How does a binder grip a surface where greasy and charged groups sit side by side? Nonpolar side chains gain from being buried, while polar ones need partners to replace the water they lose. That is the problem posed by this site on a TlpA family protein disulfide reductase from Micrococcales. Every structure and binding outcome here is a computed prediction, and nothing has been measured.

The target sequence: MTTDHPGKVVVVNVWASWCGPCRKEAPDLAAASRDTAKTARFVGLNIRDDREAAQAFTRAFKTPYPSIFDPEGKQLVKFSGQLSTTAIPTTLVIDRAGRSAARITGPVDRDTLAALITDTANGK

The starting binder, a 122-residue nanobody: EVQLQASGGGLVQAGGSLRLSCAASGSDIDDLTMAWYRQSPGKERELVAKSYLIFKKYADSVKGRFTISNDAAKNTVDLQMNSLKPEDTAVYYCNAEKLPLIGEPPSDDEVWGQGTQVTVSS

Predicted structure:
Amino acid sequence: MTTDHPGKVVVVNVWASWCGPCRKEAPDLAAASRDTAKTARFVGLNIRDDREAAQAFTRAFKTPYPSIFDPEGKQLVKFSGQLSTTAIPTTLVIDRAGRSAARITGPVDRDTLAALITDTANGK
Amino acid sequence: EVQLQASGGGLVQAGGSLRLSCAASGSDIDDLTMAWYRQSPGKERELVAKSYLIFKKYADSVKGRFTISNDAAKNTVDLQMNSLKPEDTAVYYCNAEKLPLIGEPPSDDEVWGQGTQVTVSS
């Protein structure tokens, strides 16, 4: 049996440019991403949004990680059972084995998220 | 441009195991949606397994027996096939699509690897 991920913790953030709390957390997410770059990989999941508005958001906040454009929720369905389709922002933390370790509804702060990522990377 | 090279097929007895490997060049596999498809004689090509970020999807007929996995260091996506049945006999193809990322132009392009034959004898 071969190991499939010599891996990082994965952080998935569900967001939209029109979402006030998403804008509030954006600087904290960017900072946490940089703080944990050796141990975690961040990816955004942009839903119910316009592509140009979403691009403007990522440029304004200098988001350091890529986001998937998913205006109709087709990609969101692939995370079924782990992400709610109605709650934004939502942040999902996935451990090195690919298992959901945490799901946070509402805005996150830099230090709390970085600590959670570090704990998850260490197997807790 | 993305290129895919599939390998690992062969002849195996029912109940046995095989591991297929799909090597990607021209792009990091973390920027791709990777999948395995198969085609039996006289049938249409069908999805076997898909890897999308950390999310994995399997055809009902292989669930619990096959495992798709990524190896970022080798830039490969592998398909571990356990408890093989004669019905799994097919040519297996790997497939890649770019993730629909914000800041990149939309793309409908798919890339296919060469097929690798899997034959499961009774």

Numbering runs sequentially along each chain, with no antibody scheme. Mutations are always in the binder, and each candidate is built on and compared with the baseline, the best design so far.

Real talk, are F55→Y, L101→Y and I102→T bad news for binding? F55, in CDR2, rests on target K78 and F79. In CDR3, L101 touches target P66 and I68, while I102 nestles among target W15, N46, A54, Q55, S67 and F69. Yes, predicted binding suffers. No reliable pose emerges, so there are no new contacts to read. Adding hydroxyls at three nonpolar contacts may be too costly, but no single mutation can be blamed.

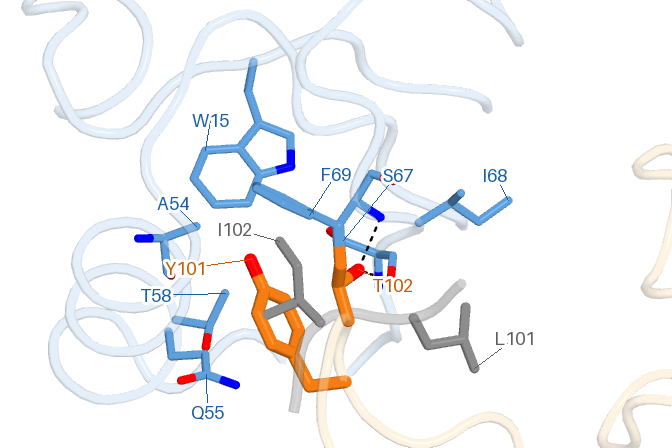
I102→T and L101→Y near target W15, I68 and F69, with old side chains gray, new ones orange and target residues blue. Each close-up shows one of several predicted models, with close polar atoms joined by dashes; the description keeps to bonds found in a majority of the models.

Good or bad for binding: D30→L, P100→S and I102→V? D30, in CDR1, forms a salt bridge with target R41. P100, in CDR3, leans on target I68 and, like I102, hydrogen-bonds backbone to backbone with the target. Neither good nor bad, by prediction. The pose shifts: L30 packs against target V10 and R41, S100 hydrogen-bonds to target R51, and V102 falls short of target W15. Gains and losses may cancel, and the baseline stays.

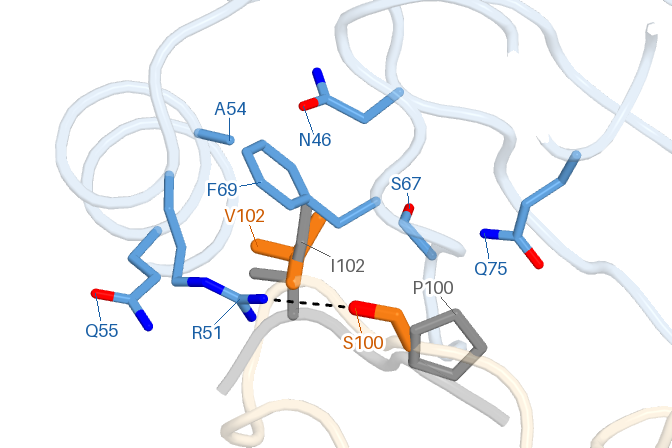
I102→V and P100→S beside target R51, Q55 and F69.

Can you order D31→I with I102→V without worrying about losing binding? D31, in CDR1, has no lasting contact, while I102 fills its pocket. Yes, predicted binding holds steady, though neither mutation is kept. I31 reaches target P66, and V102 retains the pocket contacts except target W15, suggesting that one carbon fewer is tolerable.

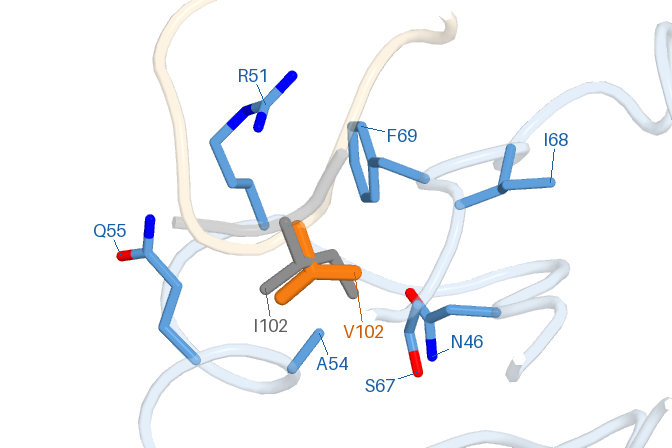
I102→V among target N46, A54, Q55 and F69.

Is it correct to say that the candidate with D31→N and K56→R outperforms the baseline? Neither D31 nor K56, in CDR2, holds a steady contact. Correct, it is predicted to bind better, and both mutations enter the baseline. N31 only grazes target P66, R56 still has no regular partner, and binder I54 now meets target F79. These small changes do not clearly explain the gain.

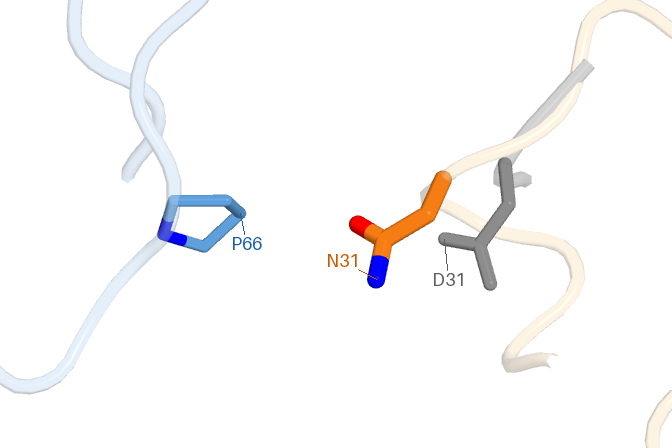
D31→N next to target P66.

Do F55→W and P100→S compromise recognition of the target? F55 lies against target K78 and F79, and P100 against target I68. Yes, predicted recognition is badly compromised. In a shifted pose, W55 touches target M1 and F79, and S100 bonds to target R51. Binder I54, L101 and I102 each lose a nonpolar contact, so the cost may lie in how the whole binder sits.

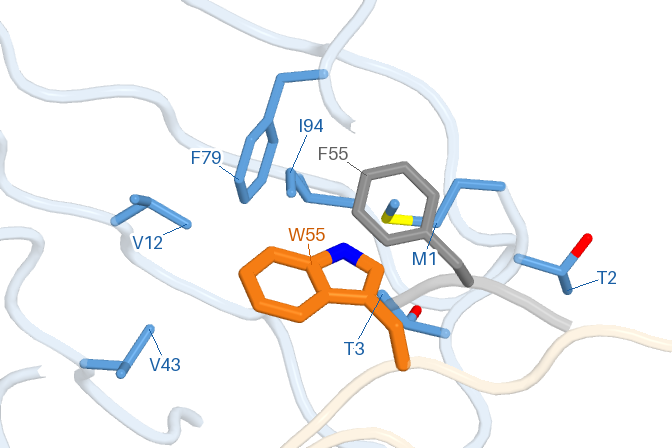
F55→W with target M1, V43, F79 and I94.

Could Y52→P, F55→L and E104→D weaken the interaction? Y52, in CDR2, hydrogen-bonds to target Q75 and shares target K78 with F55. E104, in CDR3, makes a backbone hydrogen bond to target R51. Yes, they are predicted to weaken it. D104 preserves that bond and L55 finds target F79 and I94, but P52 has no stable contact. Removing both aromatic rings from the helix bearing K78 is a plausible cause.

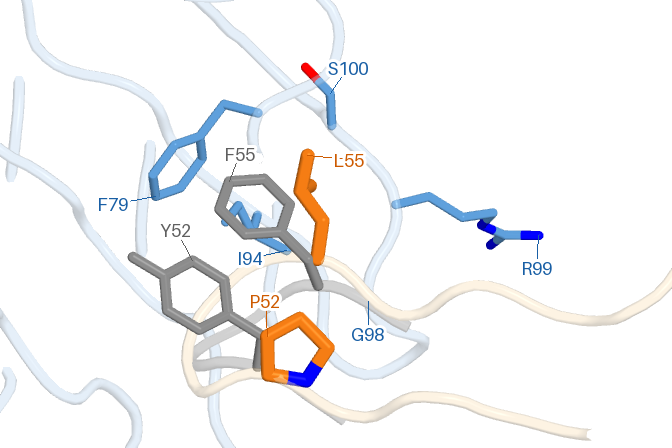
F55→L and Y52→P near target F79 and I94, with the old binder laid onto the new pose.

Are N31→I and I102→V bad news for binding? N31 brushes target P66, and I102 extends to target W15. Yes, modelled binding suffers. I31 packs on P66 and V102 stays in the pocket without W15, while binder L53 and I54 lose target I68 and V10, respectively. The same two residues merely matched the starting design earlier, so they may simply fall short of a stronger baseline.

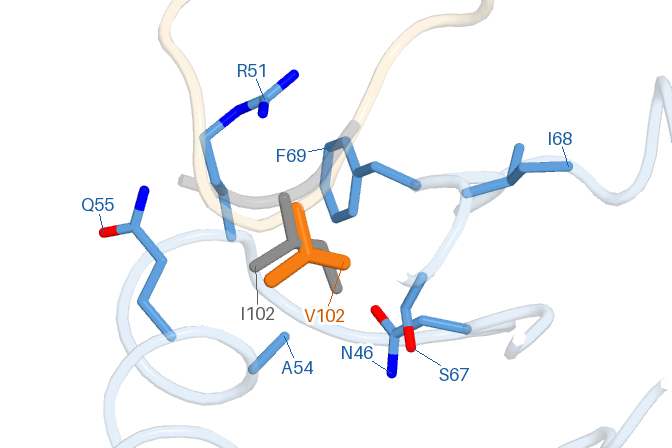
I102→V facing target N46, A54, S67 and F69.

Are D30→Q and Y52→W good or bad for binding? D30 pairs with target R41, and Y52 engages target Q75 and K78. Neither, in the prediction, so the baseline stands. Although the pose moves, Q30 hydrogen-bonds to R41, and W52 keeps both of the tyrosine's partners. Each replacement seems able to do much the same job, which suggests the charge at position 30 is dispensable.

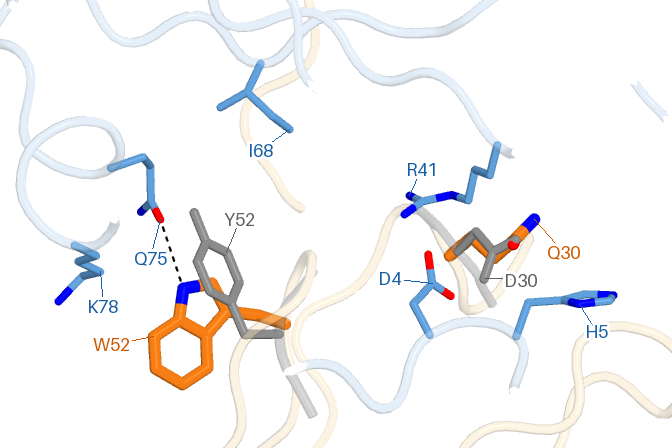
Y52→W and D30→Q with target R41, Q75 and K78.

Can you order D30→L, F55→W and I102→V without fear of losing binding? The old residues supply the salt bridge to target R41, packing on target K78 and F79, and the pocket contacts. Yes, binding is predicted to improve, and all three are carried forward. The binder settles differently, with L30 on target V10 and R41, W55 on K78, and V102 still in the pocket. Binder Y52 leaves target Q75 and K78 for F79, and framework A72 gains a backbone hydrogen bond to R41. Each mutation has appeared in a candidate that brought no gain, so the benefit probably depends on the combination.

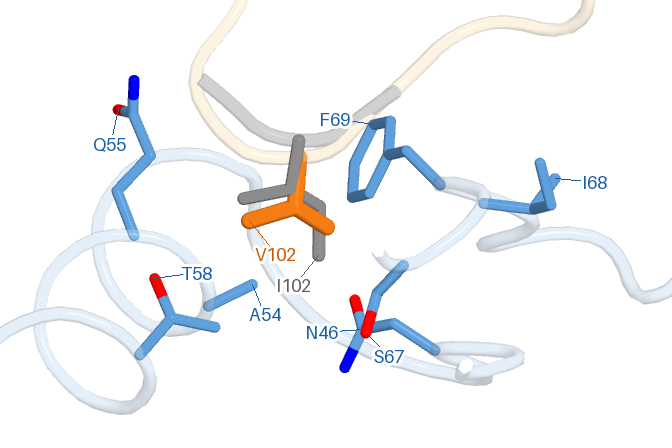
I102→V amid target A54, Q55, T58 and F69.

Does the candidate with L53→I and V102→Y outperform the baseline? L53, in CDR2, touches target F79, while V102 sits in the pocket and bonds to the backbone of target S67. No, it is predicted to underperform by a wide margin. I53 adds target V12, and Y102 reaches target T58 and hydrogen-bonds to target N46, but the backbone bond to S67 disappears. The large ring may pry the loop away from that strand.

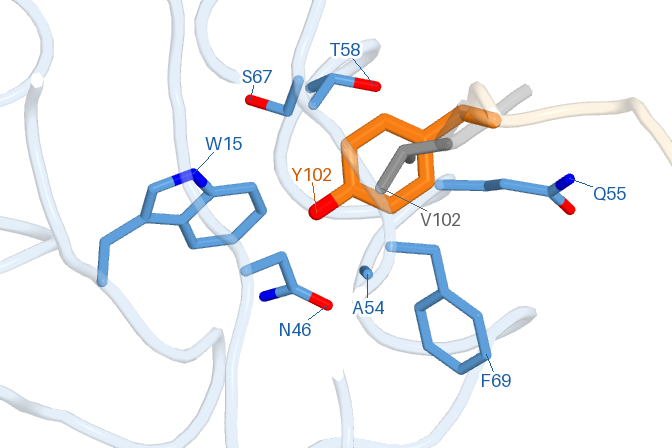
V102→Y among target W15, N46, T58 and S67.

Do I54→Y and W55→Y compromise recognition? I54, in CDR2, packs against target F79, Q82 and I94, and W55 against target K78. Yes, computed recognition drops sharply. Y54 adds target L92 and S100, and Y55 touches both K78 and F79, so lost contacts are not the explanation. A bulky ring with a polar tip may fit poorly at position 54.

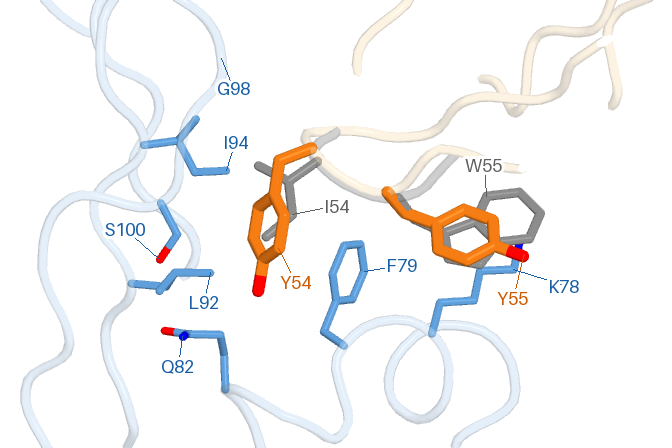
I54→Y and W55→Y beside target K78, F79, L92 and I94.

Could L53→G and V102→I weaken the interaction? L53 rests on target F79, and V102 occupies the pocket beside target F69. Yes, the predicted weakening is severe, and no dependable pose is found. Isoleucine served at 102 in earlier baselines, so glycine is the likelier cause, since it removes a nonpolar side chain and loosens the loop.

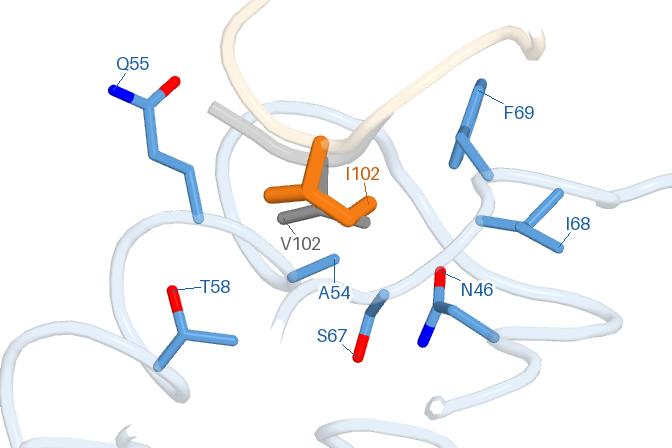
V102→I near target N46, A54, Q55 and F69.

Real talk, are I54→T and G103→S bad news? I54 contacts target F79, Q82 and I94, while G103, in CDR3, only skims target Q55. No, the predicted news is neutral, and the baseline is unchanged. T54 gives up F79 but keeps I94 and hydrogen-bonds to Q82, while S103 remains marginal. Threonine branches like isoleucine and finds a partner for its hydroxyl, which may be why it is tolerated.

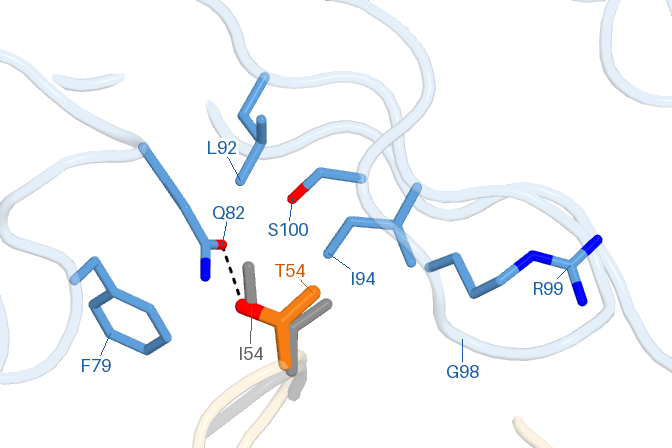
I54→T with target F79, Q82 and I94.

Good or bad for binding: N31→I with L53→V? N31 now lightly brushes target V43, P66 and I68, and L53 meets target F79. Good, according to the prediction, and both join the baseline. I31 packs on P66 and V53 keeps F79. Binder L30 gains target V43, Y52 regains target K78, and framework A73 meets target K8. The shorter valine may let its neighbors settle closer, although the two mutations' shares cannot be separated.

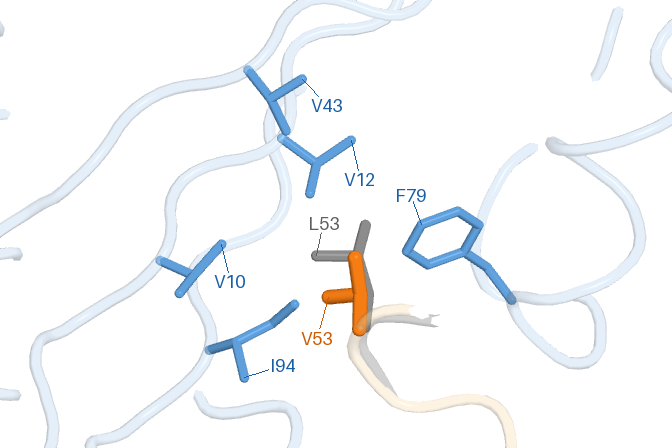
L53→V near target V10, V12, V43 and F79.

Can you order I54→Y and L101→M without worrying about binding? I54 touches target F79 and I94, and L101 rests on target I68. No, binding is expected to drop. Y54 adds target L92 and M101 adds target P66 and S67, while binder L30 loses target V43. Tyrosine at 54 again accompanies a decline, hinting at excess bulk, though methionine may contribute.

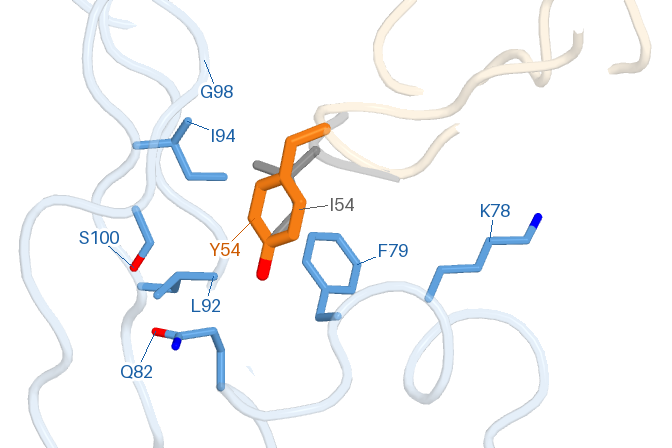
I54→Y among target F79, L92 and I94.

The best design overall carries D30→L, D31→I, L53→V, F55→W, K56→R and I102→V. It is predicted to bind far better than the start, with a confidently modelled interface.

Its sequence: EVQLQASGGGLVQAGGSLRLSCAASGSDILILTMAWYRQSPGKERELVAKSYVIWRKYADSVKGRFTISNDAAKNTVDLQMNSLKPEDTAVYYCNAEKLPLVGEPPSDDEVWGQGTQVTVSS

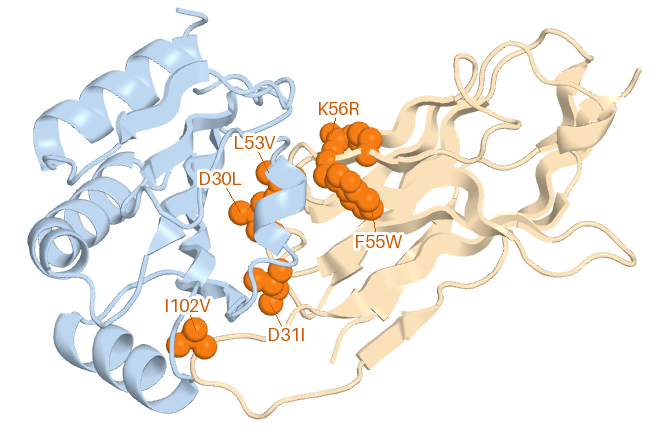
The whole final complex, with the target pale blue, the binder pale orange and the side chains that differ from the start as orange spheres.

So what does this target want? The predictions favor a CDR3 that pairs its backbone with target S67 and F69 through binder positions 102 and 100, with valine or isoleucine at 102 to fill the neighboring pocket and leucine at 101 against target I68. In CDR2, they favor aromatic rings at 52 and 55 along the helix bearing target K78 and F79, and compact branched side chains at 53 and 54 against target F79 and I94. In CDR1, nonpolar residues at 30 and 31 can cover target V10, V43 and P66, while binder D28 supplies a salt bridge to target R41.

The predictions disfavor candidates with tyrosine at 54 or 102, glycine at 53, proline at 52, or several new hydroxyls on nonpolar contacts at once. Because every mutation came with others, these are inferences from combinations, and they suggest that a good fit matters more here than extra contacts.